Researcher: How does a small protein grip a surface made of a short strand edge and a helix face rich in alanine? Exposed backbone needs hydrogen-bond partners, while such small side chains offer only shallow nonpolar contact. Our target is an N-acetyltransferase domain-containing protein, and the binder is a 63-residue minibinder.

Target sequence: MTGLSFRTAVAADLPRVVALIADDAIARSRTGEVGPPHEAAFASIDADPHNELVVVELDGEVVGTMQLTVIPGISRNGASRLLVEAVRVDRRLRGQGVGRAMMAWAHAWGVARGCTLAQLTSDKQRADAHRFYRSIGYEQSHEGFKRPLPPR

Starting binder: MKKKEIEVKIFNFKDKKKNDYLIEIKVESDSKEFLIEFLKQLYKIFKNKKIRKKVKKQLKKLE

Structure prediction before any mutation:
């Protein structure tokens, strides 16, 4: 019998985290190429008390990842929002409840930090992801707009 | 502070004959409140009656 466990990512997890993020379209490797941009981003996340890169282990192997952010706000009577990003589960384990367990963790993580709303975005073309989030209580109530900003 | 650990067994139903793969969730925290909230979230997100029953048992142990 094996078990899922959750923890904060450490730098050594980056190759696996990058591989999980890339698995949607490009690579099926269990390890990913890590460069200076990934290392700098991790250091920023690790230093930010409002941010956490979470990994999910199954029997000692990282099989899932997500990034959680607390967004303080004035609207909604000063309530904070939870932003959930980059939810990825190892392709071999999809459809087995790992994603649901991860979202339960994310919601509890946010509640513990004063969040009263959880939000995320998903690509308009990913109907399977849309069905999943609706099935766990998310409402597709808003539009998302993105605009590039200049590099430094 | 002492960390508390919970274990919740989650069954995966891969076929209609109700043959189960058991996925166990192990969580440690020094916050009883966090563990209770995590279990409440599991109850909300997993609709399967067997899983919900196991989650409720764990909640009763902590509450």
């Amino acid at each position: 019998m094996t078990g899922l466990s959750f923890r904060t990512a450490v730098a050594a997890d980056l190759p696996r985290v990058v591989a999980l993020i890339a698995d949607d379209a490009i690579a099926r490797s269990r390890t990913g190429e890590v460069g200076p941009p990934h290392e700098a981003a991790f250091a920023s996340i690790d230093a930010d008390p409002h941010n956490e890169l979470v990994v999910v282990e199954l029997d000692g192997e990282v099989v899932g990842t997500m990034q959680l952010t607390v967004i303080p706000g004035i609207s909604r009577n000063g309530a904070s929002r939870l932003l959930v990003e980059a939810v990825r589960v190892d392709r071999r384990l999809r459809g087995q409840g790992v994603g649901r367990a991860m979202m339960a963790w994310a919601h509890a993580w946010g509640v513990a930090r004063g969040c009263t709303l959880a939000q995320l975005t998903s690509d308009k073309q990913r109907a399977d992801a849309h069905r999943f989030y609706r099935s766990i209580g998310y409402e597709q109530s808003h539009e998302g707009f993105k605009r590039p900003l200049p590099p430094r | 502070m002492k960390k508390k650990e919970i274990e919740v067994k989650i069954f995966n139903f891969k076929d209609k004959k109700k043959n189960d793969y058991l996925i166990e969730i192990k969580v440690e925290s020094d916050s009883k409140e966090f563990l209770i909230e995590f279990l409440k979230q599991l109850y909300k997100i997993f609709k399967n009656k067997k899983i919900r029953k196991k989650v409720k048992k764990q909640l009763k142990k902590l509450e």

Modeller: Every structure and outcome here is a computed prediction, with nothing measured. In the starting model, the binder's second strand pairs with the backbone of target Thr2 and Leu4. Its first helix and the following loop lie along the target helix from Arg100 to Val111. Each variant is compared with the incumbent, the best design so far.

Researcher: What happens when the binder takes phenylalanine 34 to isoleucine, glutamate 37 to glutamine and glutamine 41 to glycine?

Modeller: That scores far below the starting design, and no reliable complex emerges. These helix residues originally cover target Ala104, Trp105, Ala108 and Val111, and Gln41 hydrogen-bonds to target His107. Glycine cannot make that side-chain bond and tends to destabilize helices, although the three effects cannot be separated.

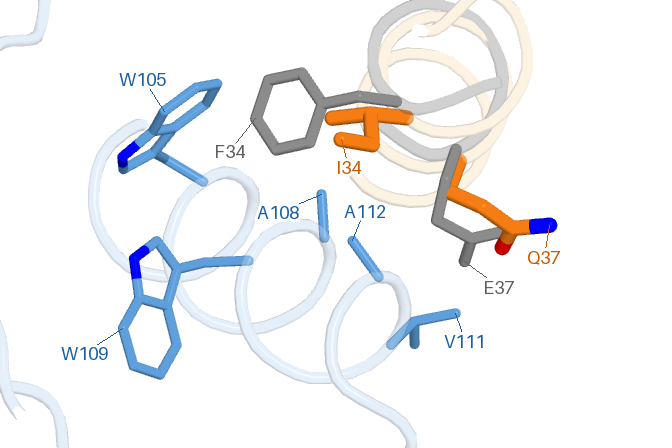
Phenylalanine 34 to isoleucine and glutamate 37 to glutamine near target Trp105, Ala108 and Val111, with old side chains gray, new ones orange and target residues blue. Only one of the repeated predictions is pictured each time, with dashes for its possible hydrogen bonds; the text counts only contacts that most of the models share.

Researcher: And glutamate 5 to lysine, leucine 22 to proline and phenylalanine 38 to valine?

Modeller: This variant scores above the start and becomes the incumbent, carrying all three forward. In the helix, Val38 meets target Ala108, where phenylalanine met Ala104 and Trp105. Loop residue Pro22 only grazes target Met1, and position 5 stays off the interface. Binder Ile25 moves from target Leu4 to Ala101, and binder Phe11 gains target Gln96. The smaller valine may let the surfaces settle differently.

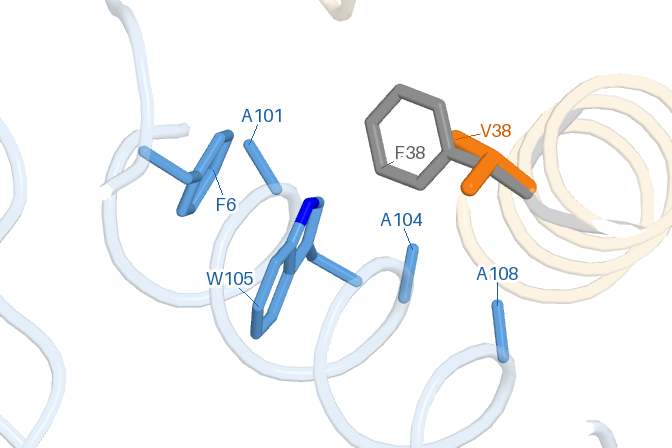
Phenylalanine 38 to valine, with target Ala104, Trp105 and Ala108.

Researcher: What about glutamate 24 to glutamine, isoleucine 25 to threonine and glutamate 37 to phenylalanine?

Modeller: It scores far below the incumbent, without a dependable placement. Positions 24 and 25 belong to the pairing strand, where Ile25 rests against target Ala101. Threonine may be too polar there, but the helix also receives a bulky ring where Glu37 met target Ala108 and Val111.

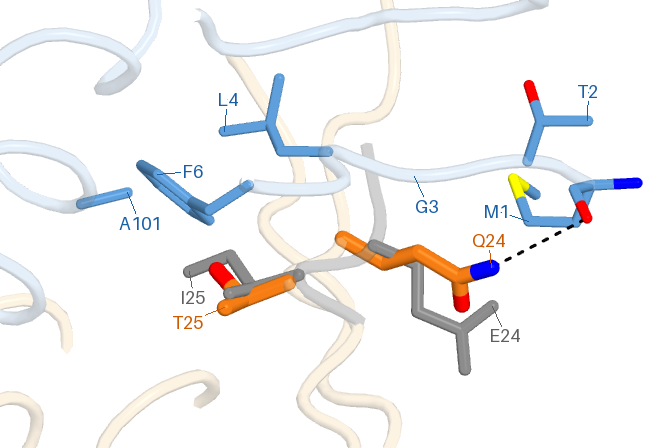
Glutamate 24 to glutamine and isoleucine 25 to threonine, with target Thr2, Leu4 and Ala101.

Researcher: Suppose we make phenylalanine 11 to glycine, glutamate 24 to isoleucine and lysine 26 to proline.

Modeller: The result scores well below the incumbent. Gly11 gives up target Gln96, and Ile24 keeps the backbone bond to target Leu4 but not to Thr2. Pro26 still touches Leu4 but loses the backbone bond lysine made to it. Proline has no amide hydrogen to donate, so it plausibly disrupts the pairing.

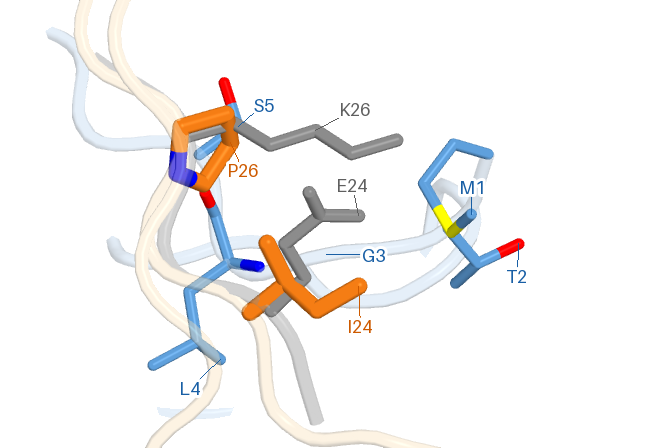
Lysine 26 to proline and glutamate 24 to isoleucine, beside target Met1 through Ser5.

Researcher: How do phenylalanine 11 to methionine, glutamine 41 to histidine and phenylalanine 46 to tyrosine fare?

Modeller: Together they score far below, and the binder's position becomes uncertain. In the incumbent, Gln41 bonds to target His107, and loop residue Phe46 lies across target Gly97, Arg100 and Ala101. Histidine may not reproduce glutamine's reach, but there are no trustworthy new contacts to check.

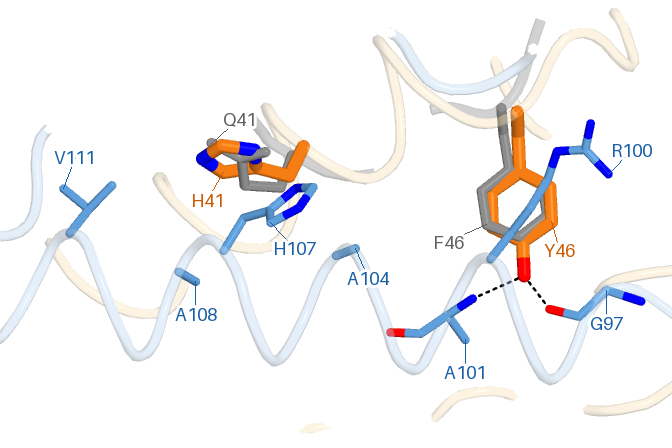
Glutamine 41 to histidine and phenylalanine 46 to tyrosine, with target Gly97, Arg100 and His107.

Researcher: Take tyrosine 21 to isoleucine, leucine 42 to lysine and phenylalanine 46 to tyrosine.

Modeller: That scores below the incumbent by a wide margin. Position 21 remains peripheral, while Lys42 only brushes target Ala104, which leucine covered. Tyr46 bonds to the backbone of target Ala101, but binder Gln41 and Ile45 lose their bonds to target His107 and Arg100. A charge probably suits the nonpolar alanine patch poorly.

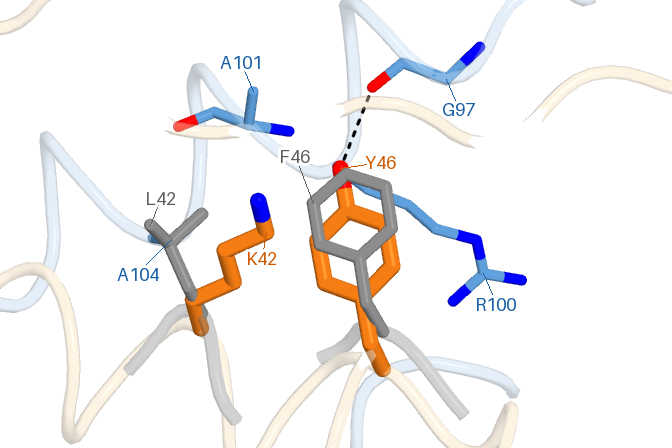
Phenylalanine 46 to tyrosine and leucine 42 to lysine, with target Arg100, Ala101 and Ala104.

Researcher: What of isoleucine 10 to valine, glutamate 24 to isoleucine and lysine 26 to proline?

Modeller: This scores far below too. In the first strand, the shorter Val10 no longer reaches target Gly97, and binder Phe46 also loses it. Position 24 again drops its bond to target Thr2, and Pro26 its bond to target Leu4. The repetition fits a need for intact strand pairing, without separating those two substitutions.

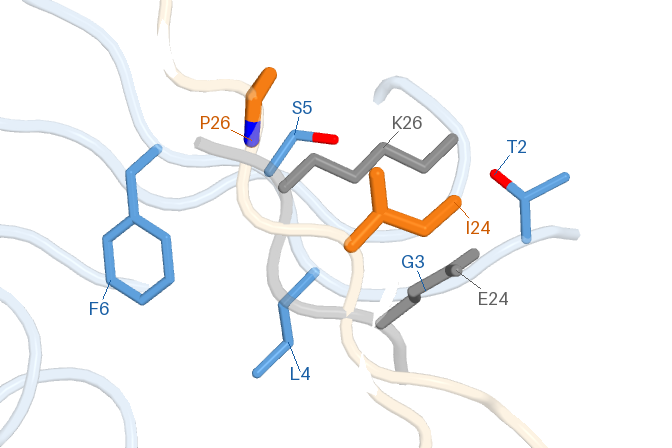
Glutamate 24 to isoleucine and lysine 26 to proline beside target Thr2 through Phe6, with the old binder laid onto the new pose.

Researcher: And isoleucine 23 to leucine, glutamate 37 to arginine and lysine 47 to arginine?

Modeller: The variant scores below the incumbent. On the pairing strand, Leu23 keeps target Leu4 but loses Gln96. Arg37 adds target Ala112 to its helix contacts, and position 47 stays unengaged. Isoleucine's branching near the backbone may suit the strand better, though the charge reversal at 37 could also matter.

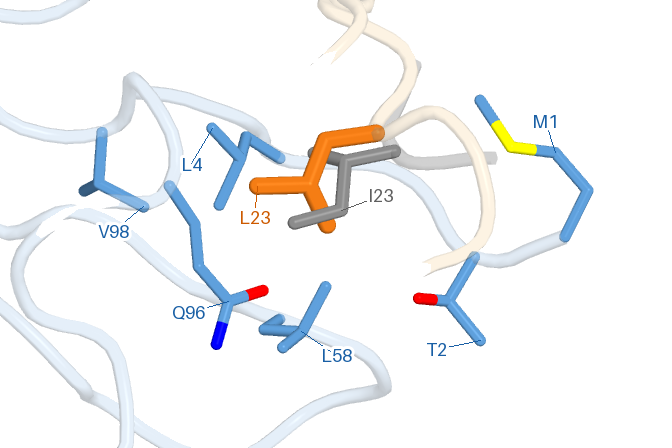
Isoleucine 23 to leucine, with target Leu4, Gln96 and Val98.

Researcher: What do proline 22 to glutamate, leucine 42 to phenylalanine and lysine 47 to aspartate give?

Modeller: They score below the incumbent. Positions 22 and 47 contribute little contact either way. Phe42 reaches target Ala101 as well as Ala104, but binder Gln41 loses its bond to target His107, and binder Phe46 leaves target Gly97. The larger ring may nudge its neighbours out of place.

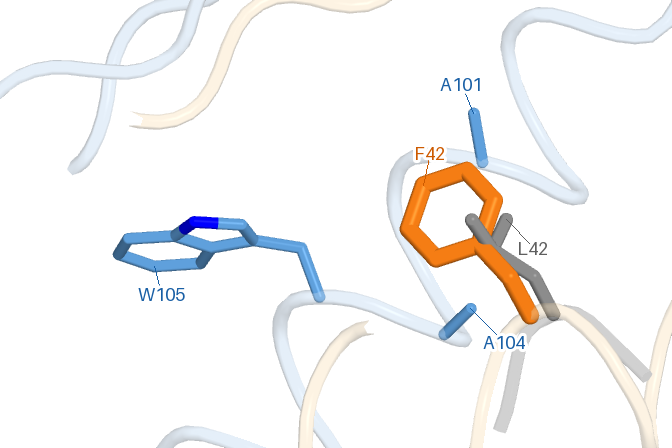
Leucine 42 to phenylalanine, with target Ala101, Ala104 and Trp105.

Researcher: Consider lysine 9 to phenylalanine, isoleucine 25 to lysine and isoleucine 45 to valine.

Modeller: That combination scores far below, and the binder shifts. Phe9 gains firmer contact with target Met1 and Lys25 swaps target Ala101 for Leu4, but binder positions 24 and 26 both lose their backbone bonds to Leu4. Val45 gives up target Met103 and Ala104. A charge at 25 may unseat the strand while the shorter valine loosens the helix.

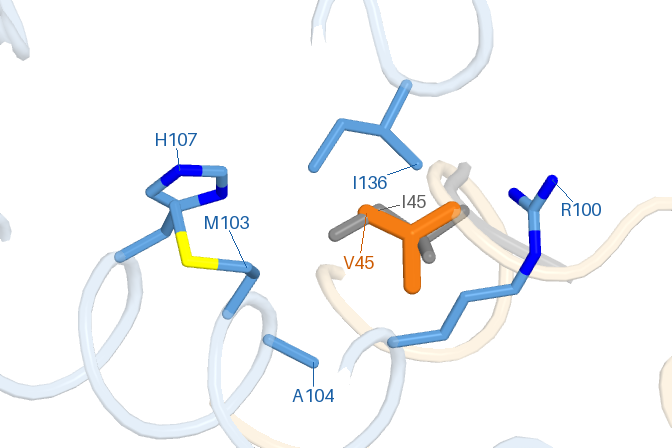
Isoleucine 45 to valine, with target Arg100, Met103, Ala104 and Ile136.

Researcher: How about phenylalanine 11 to methionine, phenylalanine 34 to tyrosine and phenylalanine 46 to tyrosine?

Modeller: It scores well below the incumbent. Tyr34 extends to target Trp109 and Ala112, and Tyr46 bonds to the backbone of target Gly97 and Ala101. However, Met11 leaves target Gln96, and binder Gln41 loses its bond to target His107. Accommodating the hydroxyls may cost more than their new contacts return.

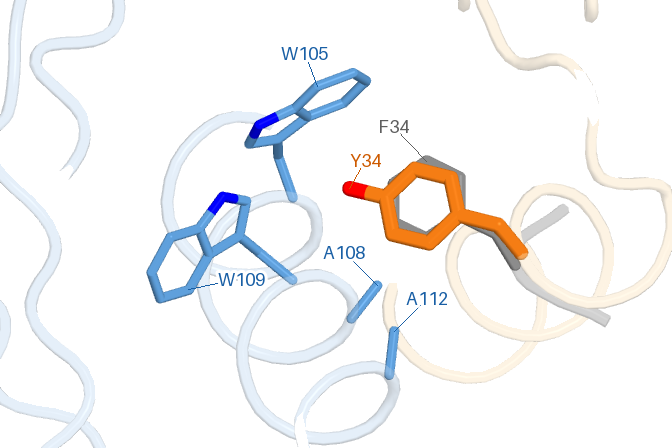
Phenylalanine 34 to tyrosine, with target Trp105, Ala108, Trp109 and Ala112.

Researcher: What follows from isoleucine 10 to asparagine, isoleucine 45 to phenylalanine and phenylalanine 46 to glutamate?

Modeller: The design scores below the incumbent. Glu46 forms a salt bridge with target Arg100 in place of the ring's broad contact. Phe45 touches target Ile136 and Gly137, abandoning Met103, Ala104 and the backbone bond to Arg100, while Asn10 only skims target Gly97. An exposed charge pair seemingly cannot repay so much lost nonpolar contact.

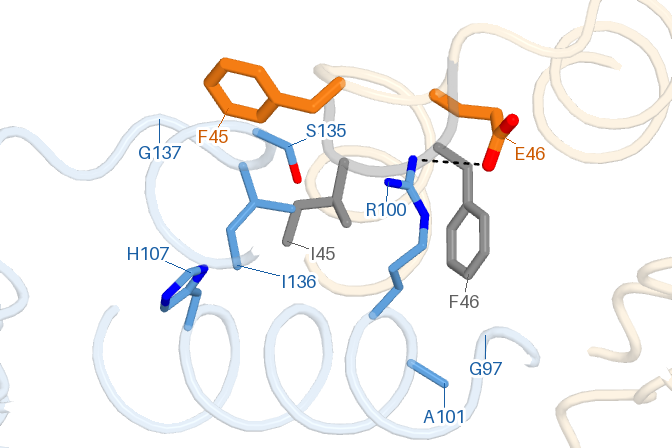
Isoleucine 45 to phenylalanine and phenylalanine 46 to glutamate, with target Arg100, Ile136 and Gly137.

Researcher: And lysine 9 to arginine, phenylalanine 34 to tyrosine and glutamate 37 to leucine?

Modeller: These score far below. Position 9 stays marginal, Tyr34 adds target Ala112, and Leu37 trades target Ala108 for Ala112. Binder Phe11 also slips off target Gln96. Such modest contact changes do not explain so large a drop.

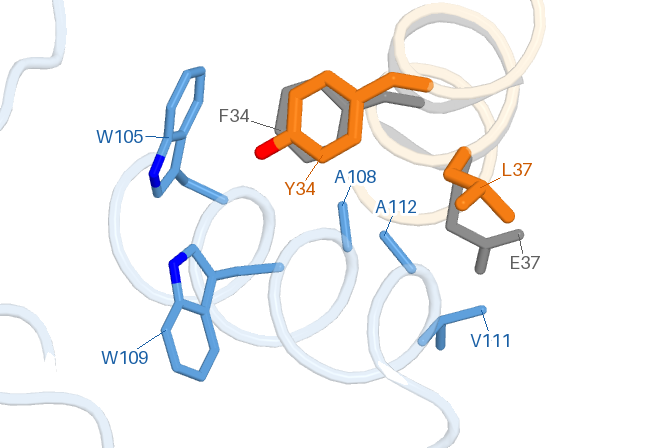
Phenylalanine 34 to tyrosine and glutamate 37 to leucine, with target Trp105, Ala108, Val111 and Ala112.

Researcher: Where do tyrosine 21 to isoleucine, isoleucine 45 to leucine and phenylalanine 46 to isoleucine land?

Modeller: They score below the incumbent. Ile21 remains peripheral and Leu45 keeps most of isoleucine's contacts, but Ile46 holds none of phenylalanine's. Binder Lys47 also approaches target Arg100, bringing two positive charges together. That suggests a flat ring covers the surface around target Gly97 better than a branched chain does.

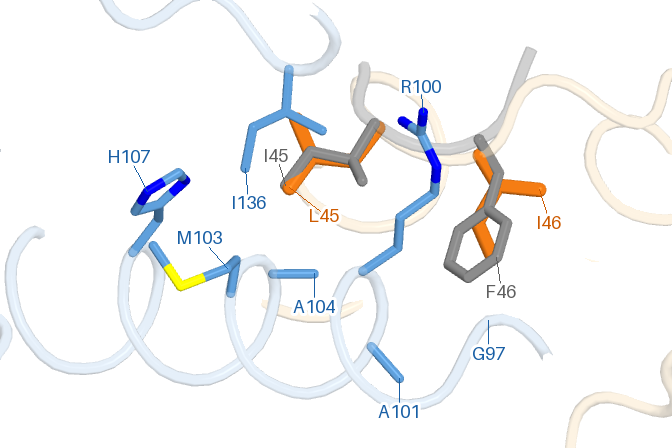
Isoleucine 45 to leucine and phenylalanine 46 to isoleucine, with target Gly97, Arg100 and Met103.

Researcher: What about isoleucine 10 to histidine, phenylalanine 11 to threonine and phenylalanine 34 to valine?

Modeller: The variant scores far below, with no convincing docked arrangement. It replaces the nonpolar side chains facing target Gln96 and Gly97 with polar ones, and removes the ring beside target Trp105. Weakening both ends of the helix contact at once is a plausible cause.

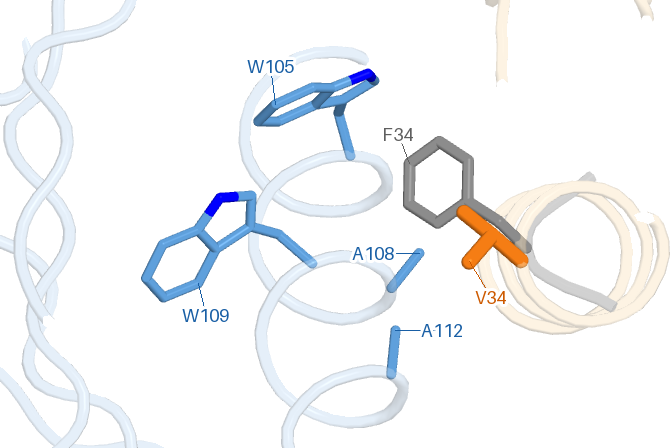
Phenylalanine 34 to valine, with target Trp105, Ala108 and Trp109.

Researcher: Suppose we make lysine 4 to isoleucine, phenylalanine 13 to aspartate and glutamate 24 to isoleucine.

Modeller: This scores above the incumbent and replaces it, with all three retained. Binder positions 4 and 13 have no stable target contact before or after. Ile24 keeps target Met1 and the Leu4 backbone bond, losing the Thr2 bond, and binder Phe11 loosens from target Gln96. The contacts do not explain the gain, though isoleucine generally favors strands. Since Ile24 is tolerated here, Pro26 becomes the stronger suspect in the earlier variants containing both.

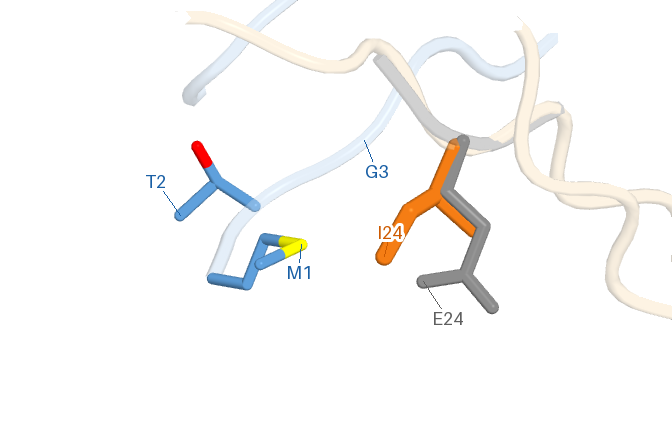
Glutamate 24 to isoleucine, with target Met1, Thr2 and Gly3.

Researcher: How do isoleucine 10 to methionine, phenylalanine 34 to glutamate and isoleucine 45 to valine compare?

Modeller: They score far below the new incumbent. Met10 loses target Gly97, Glu34 loses target Trp105 and Ala108, and Val45 again misses target Met103 and Ala104. The bond from binder Gln41 to target His107 disappears too. A carboxylate is probably a poor replacement for a ring against tryptophan.

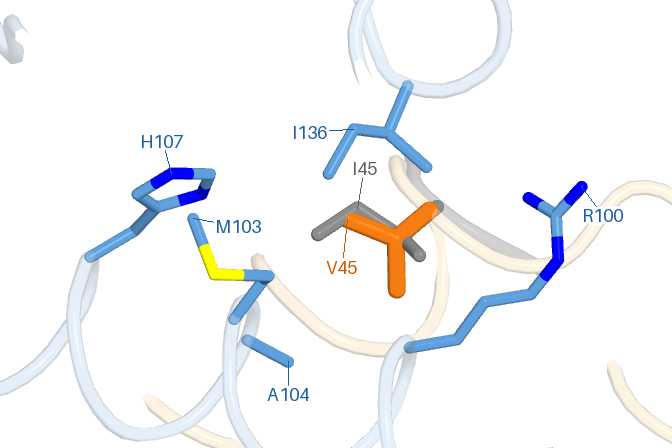
Isoleucine 45 to valine, with target Arg100, Met103, Ala104 and His107.

Researcher: And phenylalanine 11 to leucine, isoleucine 25 to leucine and lysine 26 to isoleucine?

Modeller: That scores about level with the incumbent, which stays. Position 11 still just grazes target Gln96, Leu25 keeps target Ala101 and adds Phe6, and Ile26 preserves the backbone bond to target Leu4. The strand appears to accept substitutions that leave its backbone pairing intact and position 25 nonpolar.

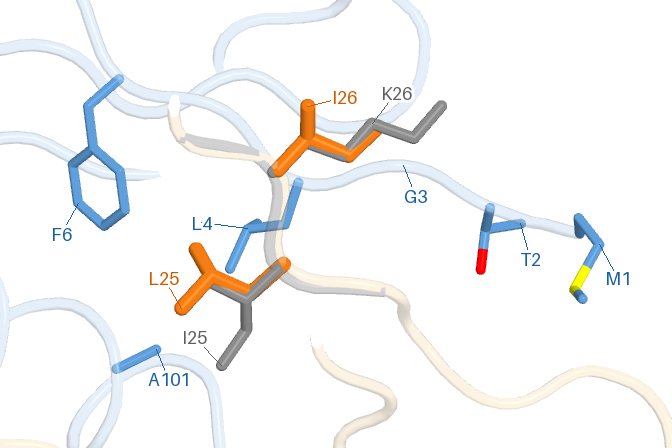
Lysine 26 to isoleucine and isoleucine 25 to leucine, with target Leu4, Phe6 and Ala101.

Researcher: What happens with phenylalanine 34 to tryptophan, leucine 42 to methionine and phenylalanine 46 to histidine?

Modeller: It scores well below the incumbent. Trp34 spreads onto target Trp109 and Ala112, and Met42 keeps target Ala104. However, His46 retains only target Arg100, and binder Gln41 loses its bond to target His107. Extra bulk at 34 may displace the helix, while the more polar ring at 46 covers less.

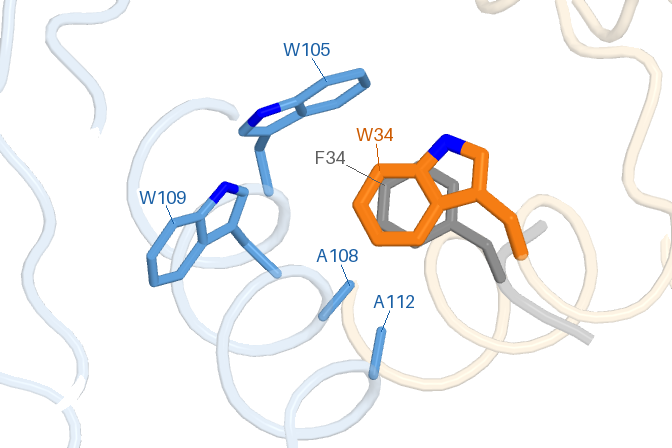
Phenylalanine 34 to tryptophan, with target Trp105, Ala108, Trp109 and Ala112.

Researcher: Which design is best overall, and what does this target want?

Modeller: The best carries lysine 4 to isoleucine, glutamate 5 to lysine, phenylalanine 13 to aspartate, leucine 22 to proline, glutamate 24 to isoleucine and phenylalanine 38 to valine. It scores above the start, with a confidently predicted interface.

Final binder: MKKIKIEVKIFNDKDKKKNDYPIIIKVESDSKEFLIEVLKQLYKIFKNKKIRKKVKKQLKKLE

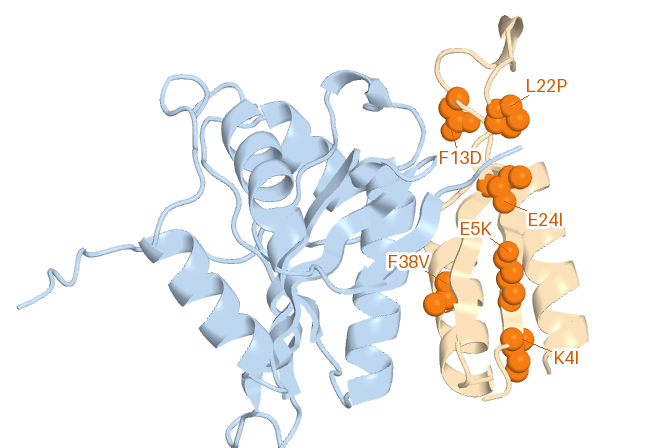
The whole final complex, with the target pale blue, the binder pale orange and side chains that differ from the start as orange spheres.

Modeller: Substitutions always come in groups, so individual preferences are inferences. The predictions favor a binder strand whose positions 24 and 26 bond to the backbone of target Leu4, with isoleucine or leucine at 25 against target Ala101.

Along the target helix, they favor closely fitted nonpolar side chains on the binder: Phe34 at Trp105, a small Val38 at Ala108, Leu42 at Ala104, Ile45 at Met103 and Ile136, and Phe46 and Ile10 at Gly97. Binder Gln41 supplies the hydrogen bond to target His107, and every variant replacing Glu37 scores lower.

They disfavor proline at binder position 26, polar or charged residues at 25, 34, 42 and 46, and larger rings at 34. Extra contacts that come at the expense of the existing fit are not expected to strengthen binding.